Q: What is the target?

A: It is a protein from Enterobacteriaceae that contains a helix-turn-helix domain. The site spans a helical surface and the neighbouring strands and loops.

Q: The binder is a nanobody, and these are the starting sequences.

Target: MAPSSRSRSAERLVDIIIALHRDGNVTRSDLMQKFGITERTVYRDLQALSPIIEHDGKGQYQLLPAYQQNRCTHCPEVNGEAAQE

Nanobody: QVQLVESGGGPVEAGGSLRLSCAASGRTRSIFSMAWFRQAPGKEREFLSVLNWLDGSTSIADSVKGRFTMSRDPAKITVYLQMNGLKPEDTAVYYCAAARKFARDESEFRKNVDDWGQGTQVTVSS

The predicted pose of the binder on its target:
Amino acid sequence: MAPSSRSRSAERLVDIIIALHRDGNVTRSDLMQKFGITERTVYRDLQALSPIIEHDGKGQYQLLPAYQQNRCTHCPEVNGEAAQE
Amino acid sequence: QVQLVESGGGPVEAGGSLRLSCAASGRTRSIFSMAWFRQAPGKEREFLSVLNWLDGSTSIADSVKGRFTMSRDPAKITVYLQMNGLKPEDTAVYYCAAARKFARDESEFRKNVDDWGQGTQVTVSS
């Protein structure tokens, strides 16, 4: 049984975010191959993710630096290092 | 914050050609679309072309279709406007602009534009 198109889109976006976090970079062709989607669908997905990603101008996409590391590694007492915003 | 610098403008005879360049600096990795506009004295800023960084596709305004072509440098965040068959009515200040969202057409780009260049003057003599 196939999930609804909205459910599939949400699940795919989550998987893309996980891949960005885990692998550091994704390409348009990676996304098309991994998810079996068209370039039009990649356009929509990356557009939805545009507030949290950047690119190298050569087709690789990655999380903005603000979203790349573990949240606070040891949150509470604020480790004193600059948690960069 | 992105700085956009246009170059390649100047005087040109009617029928001639120019190639404008727009180099981006600063936070260029968040530029997902770029566009060219122009503004003649006393007129509003006119859309000419937008380039979508996802696939390099472009959209060209009907008023210059067939004469102007937008392209990009594959190695860096830089776009070009090739202008052929220039006419006196093409005389204007030409602006580069950038957005942090993909855009496929004028409406989408205008809604999302973030940064503008200072412009470069193109003057077409008859």

How should I read the results?

A: The structures and binding effects may be plausible, but all are computed rather than measured. Numbering is sequential along each chain, with no antibody scheme. Each step is compared with the parent sequence, the best design so far.

Q: What does D to H at position 114 do?

A: The predicted effect is positive, and H114 enters the parent sequence. Neither side chain at this CDR3 position keeps steady contact with the target, so the contacts leave the gain unexplained.

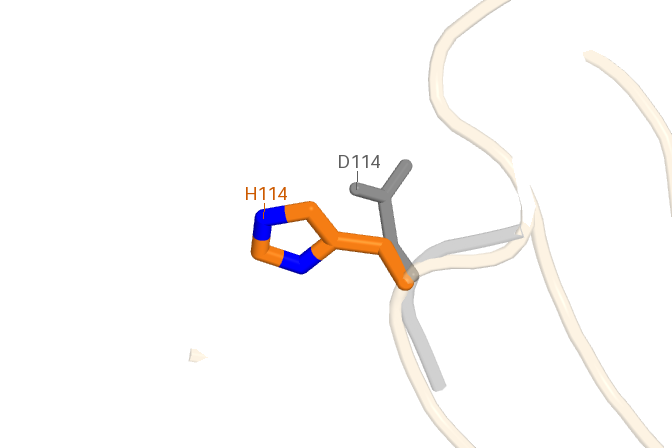
The change of D to H at position 114, with the old side chain gray, the new one orange and no target residue (blue in such views) near enough to draw. These views use one predicted model apiece and draw its polar contacts as dashes; some don't hold up in repeat predictions, and the text doesn't count them.

Q: What about S to D at position 30 with W to S at position 53?

A: The pair ranks far worse and is dropped. In the parent sequence, S30 in CDR1 grazes the target's E54 and L64, while W53 in CDR2 rests against its H55 and G57. The variant cannot be placed confidently on the target. A negative charge near E54 or the lost aromatic ring could be responsible.

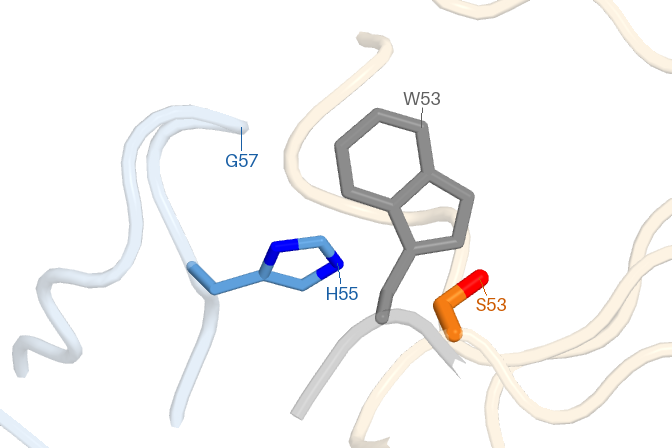
W to S at position 53, with target H55 and G57.

Q: And K to R at position 101?

A: It is predicted to be harmless, with no gain, so K101 stays. This CDR3 lysine lies against the target's Q47 and hydrogen-bonds to its S50. Arginine keeps the packing and bonds to the Q47 backbone instead, apparently an even trade.

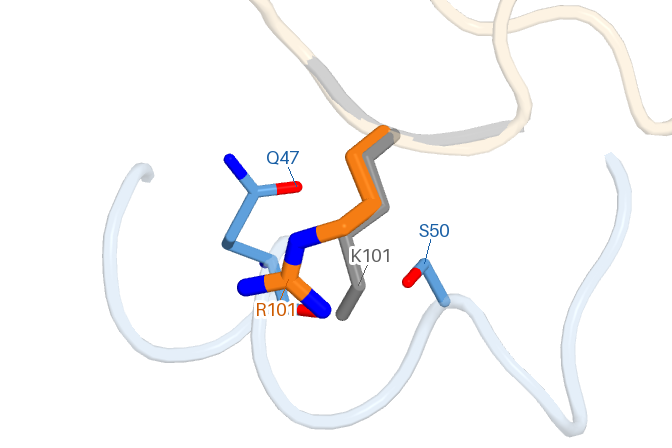
K to R at position 101, with target Q47 and S50.

Q: How does K to L at position 101 fare?

A: This variant is expected to be a much weaker binder and is discarded. No reliable pose emerges. Leucine is shorter and uncharged, and its side chain cannot hydrogen-bond, which probably suits the target's polar Q47 and S50 poorly.

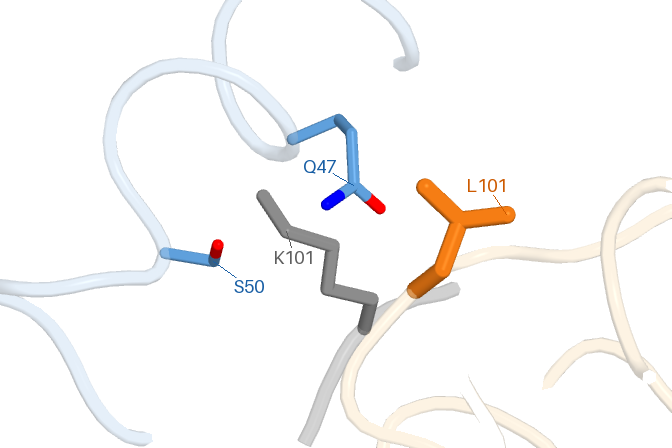
K to L at position 101, with target Q47 and S50.

Q: What happens with L to F at position 54 plus K to R at position 101?

A: The design ranks far better, and both changes join the parent sequence. L54 in CDR2 touches the target's R28 and Y43. Phenylalanine also reaches E39, V42 and L46, and its backbone hydrogen-bonds to R28. The binder's R101 again trades the S50 bond for the Q47 backbone, and its R100 gains a bond to the target's I53 backbone. Since R101 alone is neutral, the likely driver is the ring filling a largely hydrophobic patch, though the changes may cooperate.

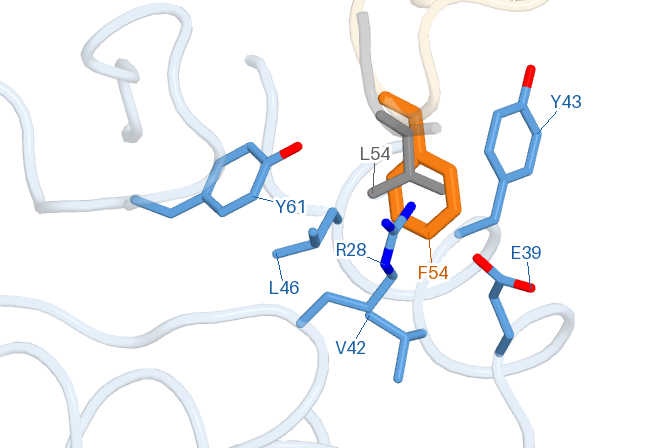
L to F at position 54, with target R28, E39, V42, Y43, L46 and Y61.

Q: What does F to W at position 102 do?

A: The predicted effect is negative, so F102 stays. Both rings sit against the target's Y43, L46, Q47 and Y61, with a backbone hydrogen bond to Q47. Tryptophan adds one to Y43, and the binder's R100 now touches target L64. However, the binder's F54 loses target L46, and its R29 loses target D56 and Q62. The bulkier ring may shift the whole interface.

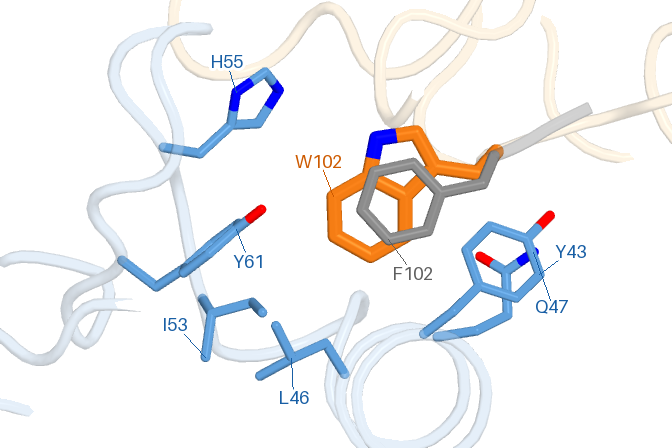
F to W at position 102, with target Y43, L46, Q47, I53, H55 and Y61.

Q: And W to P at position 53?

A: It is predicted to be very harmful and is rejected. The model finds no convincing arrangement of the complex. Proline removes the ring lying against the target's H55 and G57, and may also distort CDR2.

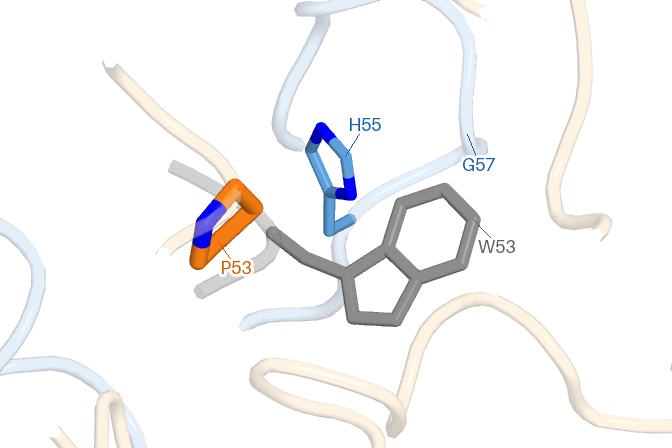
W to P at position 53, with target H55 and G57.

Q: How about F to S at position 102?

A: A much weaker binder is expected, and the parent sequence stands. The pose becomes uncertain. Small, polar serine presumably cannot fill the space that phenylalanine occupies among the target's Y43, L46, Q47 and Y61.

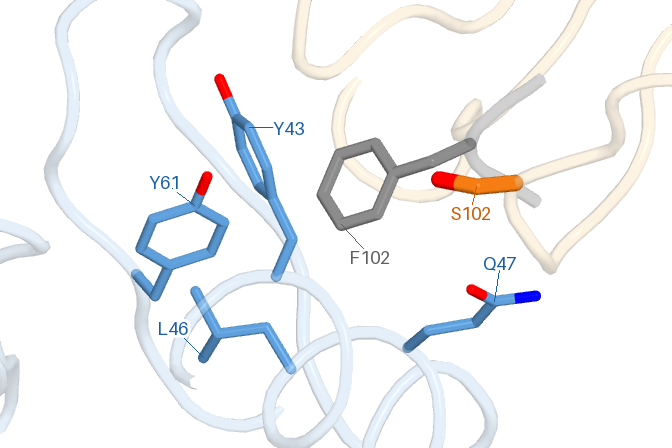
F to S at position 102, with target Y43, L46, Q47 and Y61.

Q: What comes of R to Y at position 27?

A: It ranks about level and is not kept. R27 in CDR1 has no lasting target contact, whereas tyrosine touches the target's E54 and hydrogen-bonds to it. A new contact need not help, perhaps because water satisfies these polar groups equally well.

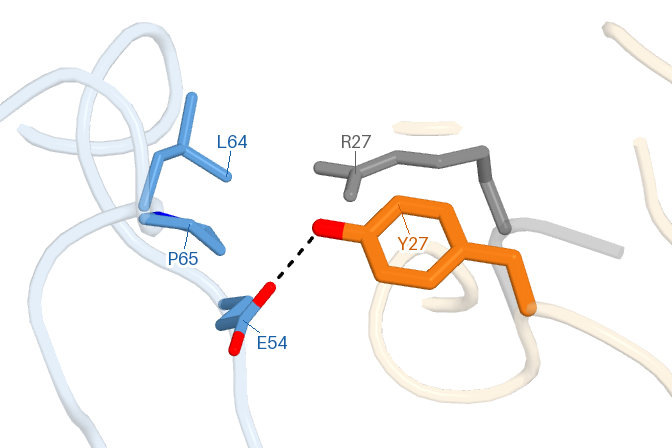
R to Y at position 27, with target E54, L64 and P65.

Q: What about R to H at position 101?

A: The predicted effect is strongly negative, so R101 remains. Histidine still touches the target's Q47 and hydrogen-bonds to it, replacing arginine's bond to that residue's backbone. The binder's F102 even gains a backbone bond to target Y43. These contacts do not explain the drop, but histidine is shorter and mostly uncharged, so reach or charge may matter.

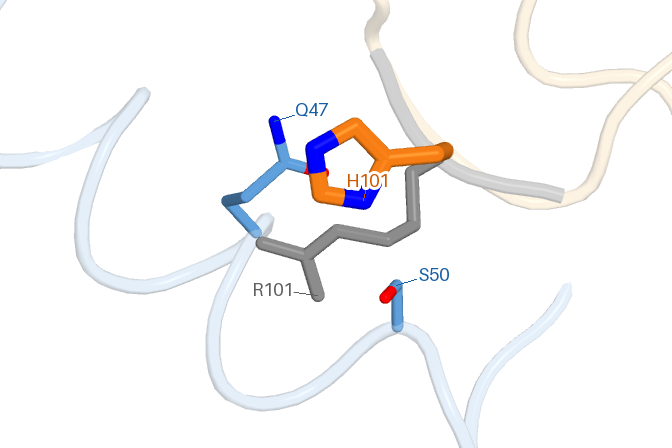
R to H at position 101, with target Q47 and S50.

Q: And F to Y at position 32?

A: The variant ranks far worse and is set aside. F32 in CDR1 nestles against the target's S50, I53 and H55. Tyrosine keeps S50 and H55 but exchanges packing on I53 for a hydrogen bond to its backbone. The hydroxyl may be costly to accommodate in a snug spot.

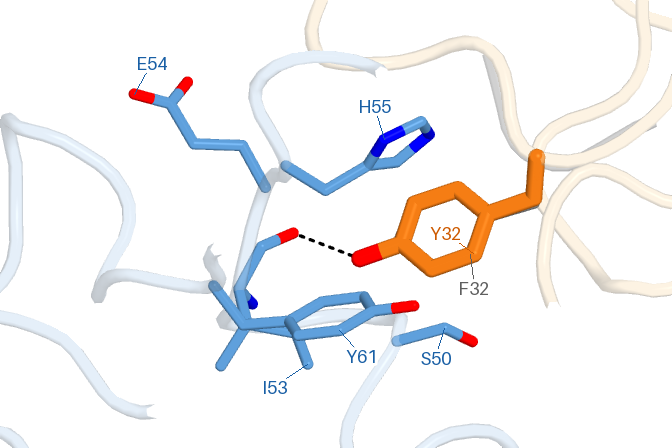
F to Y at position 32, with target S50, I53, E54, H55 and Y61.

Q: What does F to Y at position 102 do?

A: It is predicted to be harmless but no improvement, so F102 is retained. Tyrosine preserves the packing on the target's Y43 and Q47 and the backbone bond to Q47. It loses packing on L46 and Y61 but hydrogen-bonds to Y61, which may compensate.

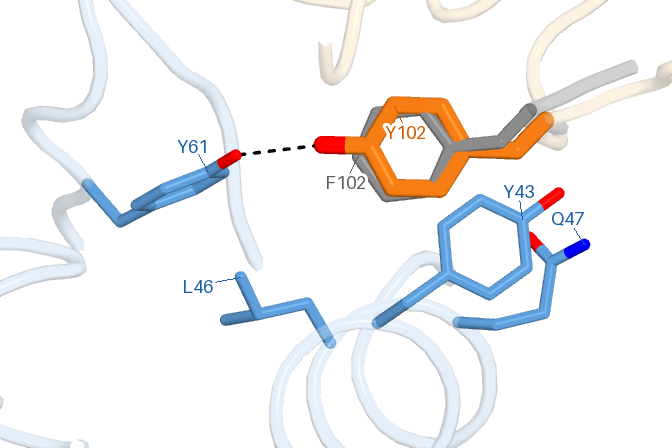
F to Y at position 102, with target Y43, L46, Q47 and Y61.

Q: How does A to S at position 99 fare?

A: The design is expected to be a stronger binder, and S99 joins the parent sequence. Neither residue steadily touches the target. The binder's R100 actually loses hydrogen bonds to the backbone of target S50 and I53, and its R101 loses the one to Q47. The contacts do not account for the gain, though an effect on CDR3 shape is possible.

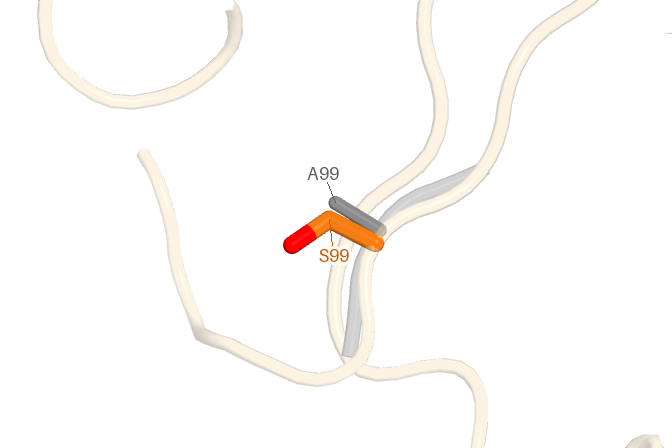
A to S at position 99, with no target residue close enough to draw.

Q: What about I to T at position 31 with H to D at position 114?

A: The predicted effect is neutral, and neither is adopted. Position 31 hydrogen-bonds to the target's H55 through its backbone with either side chain, and position 114 still has no steady contact.

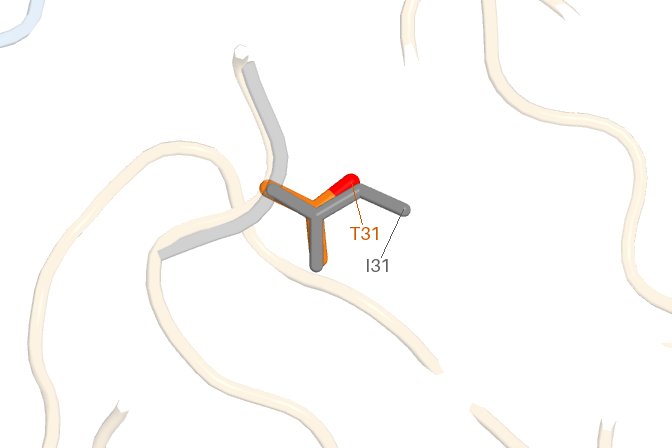
I to T at position 31, with no target residue drawn.

Q: And I to T at position 31 alone?

A: It ranks about the same, so I31 stays. The bond to the target's H55 persists, and a backbone bond plausibly depends little on which of these branched side chains is present.

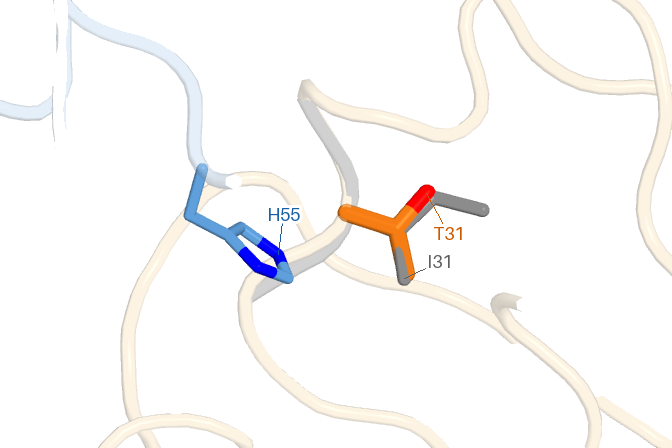
I to T at position 31, with target H55.

Q: What happens with F to L at position 54 plus R to K at position 101?

A: The pair is predicted to be very harmful and is not carried forward. Leucine touches the target's R28, Y43 and Y61, but loses E39, V42, L46 and the backbone bond to R28. Lysine, like arginine, lies against target Q47. The binder's N52 loses its hydrogen bond to target Y43, while its R100 regains one to the S50 backbone. Given the earlier tie between lysine and arginine, losing the ring is the likelier cause.

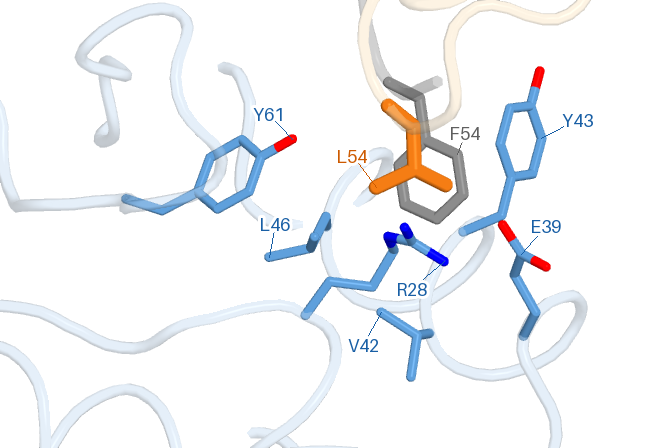
F to L at position 54, with target R28, E39, V42, Y43, L46 and Y61.

Q: How about N to D at position 52 with W to F at position 53?

A: Together they are predicted to be harmless, without benefit, and the parent sequence stands. Aspartate keeps the hydrogen bond to the target's Y43 and also packs against it. Phenylalanine keeps target H55 but loses G57, whose backbone now bonds to the binder's R72. A smaller aromatic ring seems sufficient, at least in this pairing.

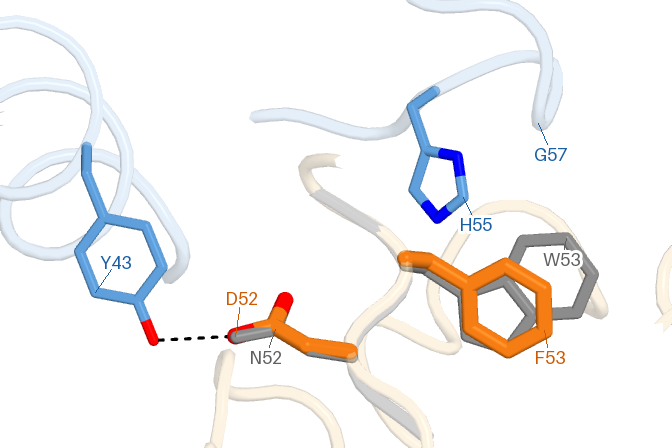
W to F at position 53 and N to D at position 52, with target Y43, H55 and G57.

Q: And H to D at position 114 alone?

A: The ranking is essentially unchanged, and H114 stays. Neither residue holds a target contact. Histidine's earlier advantage does not show in this background, so it looks context-dependent.

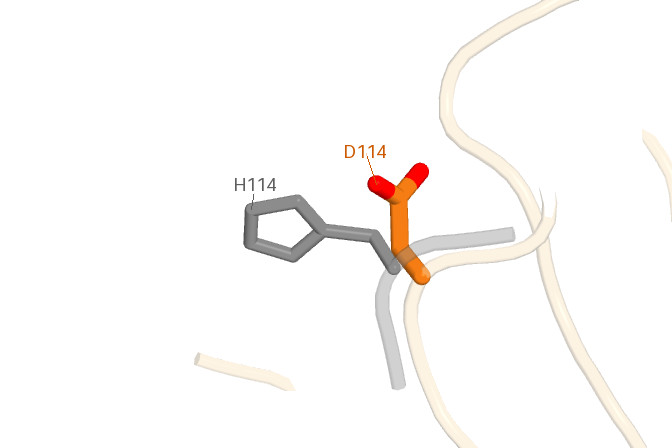
H to D at position 114, with no target residue close enough to draw.

Q: What does R to G at position 101 do?

A: It ranks far worse, and R101 is kept. Arginine lies against the target's Q47, which glycine hardly reaches. The binder's R100 regains bonds to the backbone of target S50 and I53, evidently without compensating. Lost packing and a floppier loop may both contribute.

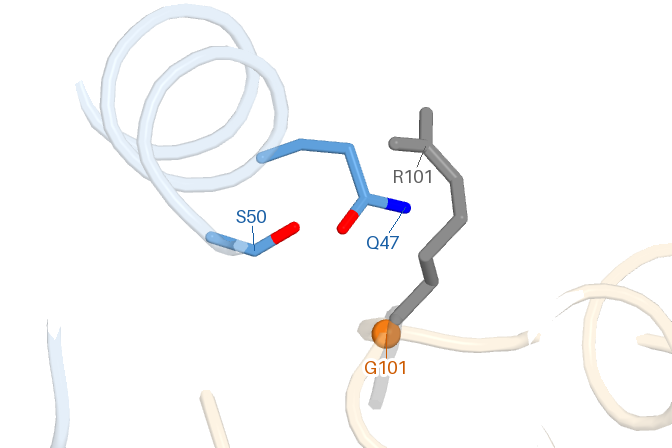
R to G at position 101, with target Q47 and S50.

Q: Which design is best overall?

A: It carries L to F at position 54, A to S at position 99, K to R at position 101 and D to H at position 114. It is expected to be a much stronger binder than the starting design, and its modelled interface is confident.

Its sequence is: QVQLVESGGGPVEAGGSLRLSCAASGRTRSIFSMAWFRQAPGKEREFLSVLNWFDGSTSIADSVKGRFTMSRDPAKITVYLQMNGLKPEDTAVYYCAASRRFARDESEFRKNVHDWGQGTQVTVSS

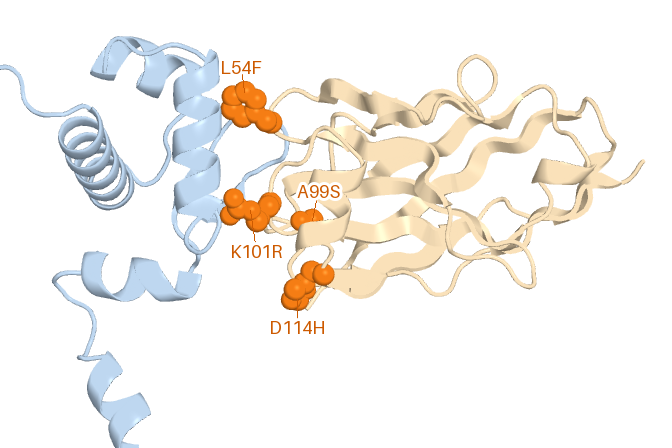
The final complex, with the target pale blue, the binder pale orange and side chains that differ from the start as orange spheres.

Q: What does this target want from a binder?

A: The predictions favor aromatic rings fitted to their sites. On the binder, that means phenylalanine at 54 against target R28, E39, V42, Y43 and L46, and phenylalanine at 32 against target S50, I53 and H55. Position 102 takes phenylalanine or tyrosine beside target Y43 and Q47, and 53 appears to need a ring against target H55.

They also favor a long, positive side chain at 101 beside target Q47, and serine at 99 for unclear reasons. In the modelled interface, binder R29 forms a salt bridge with target E54, the backbones of 29 and 31 bond to H55, and N52 and R104 meet Y43, although R29 and R104 are never varied.

The predictions disfavor tyrosine at 32, leucine at 54, tryptophan or serine at 102, and leucine, histidine or glycine at 101. Proline at 53 is also best avoided, as is serine there paired with aspartate at 30.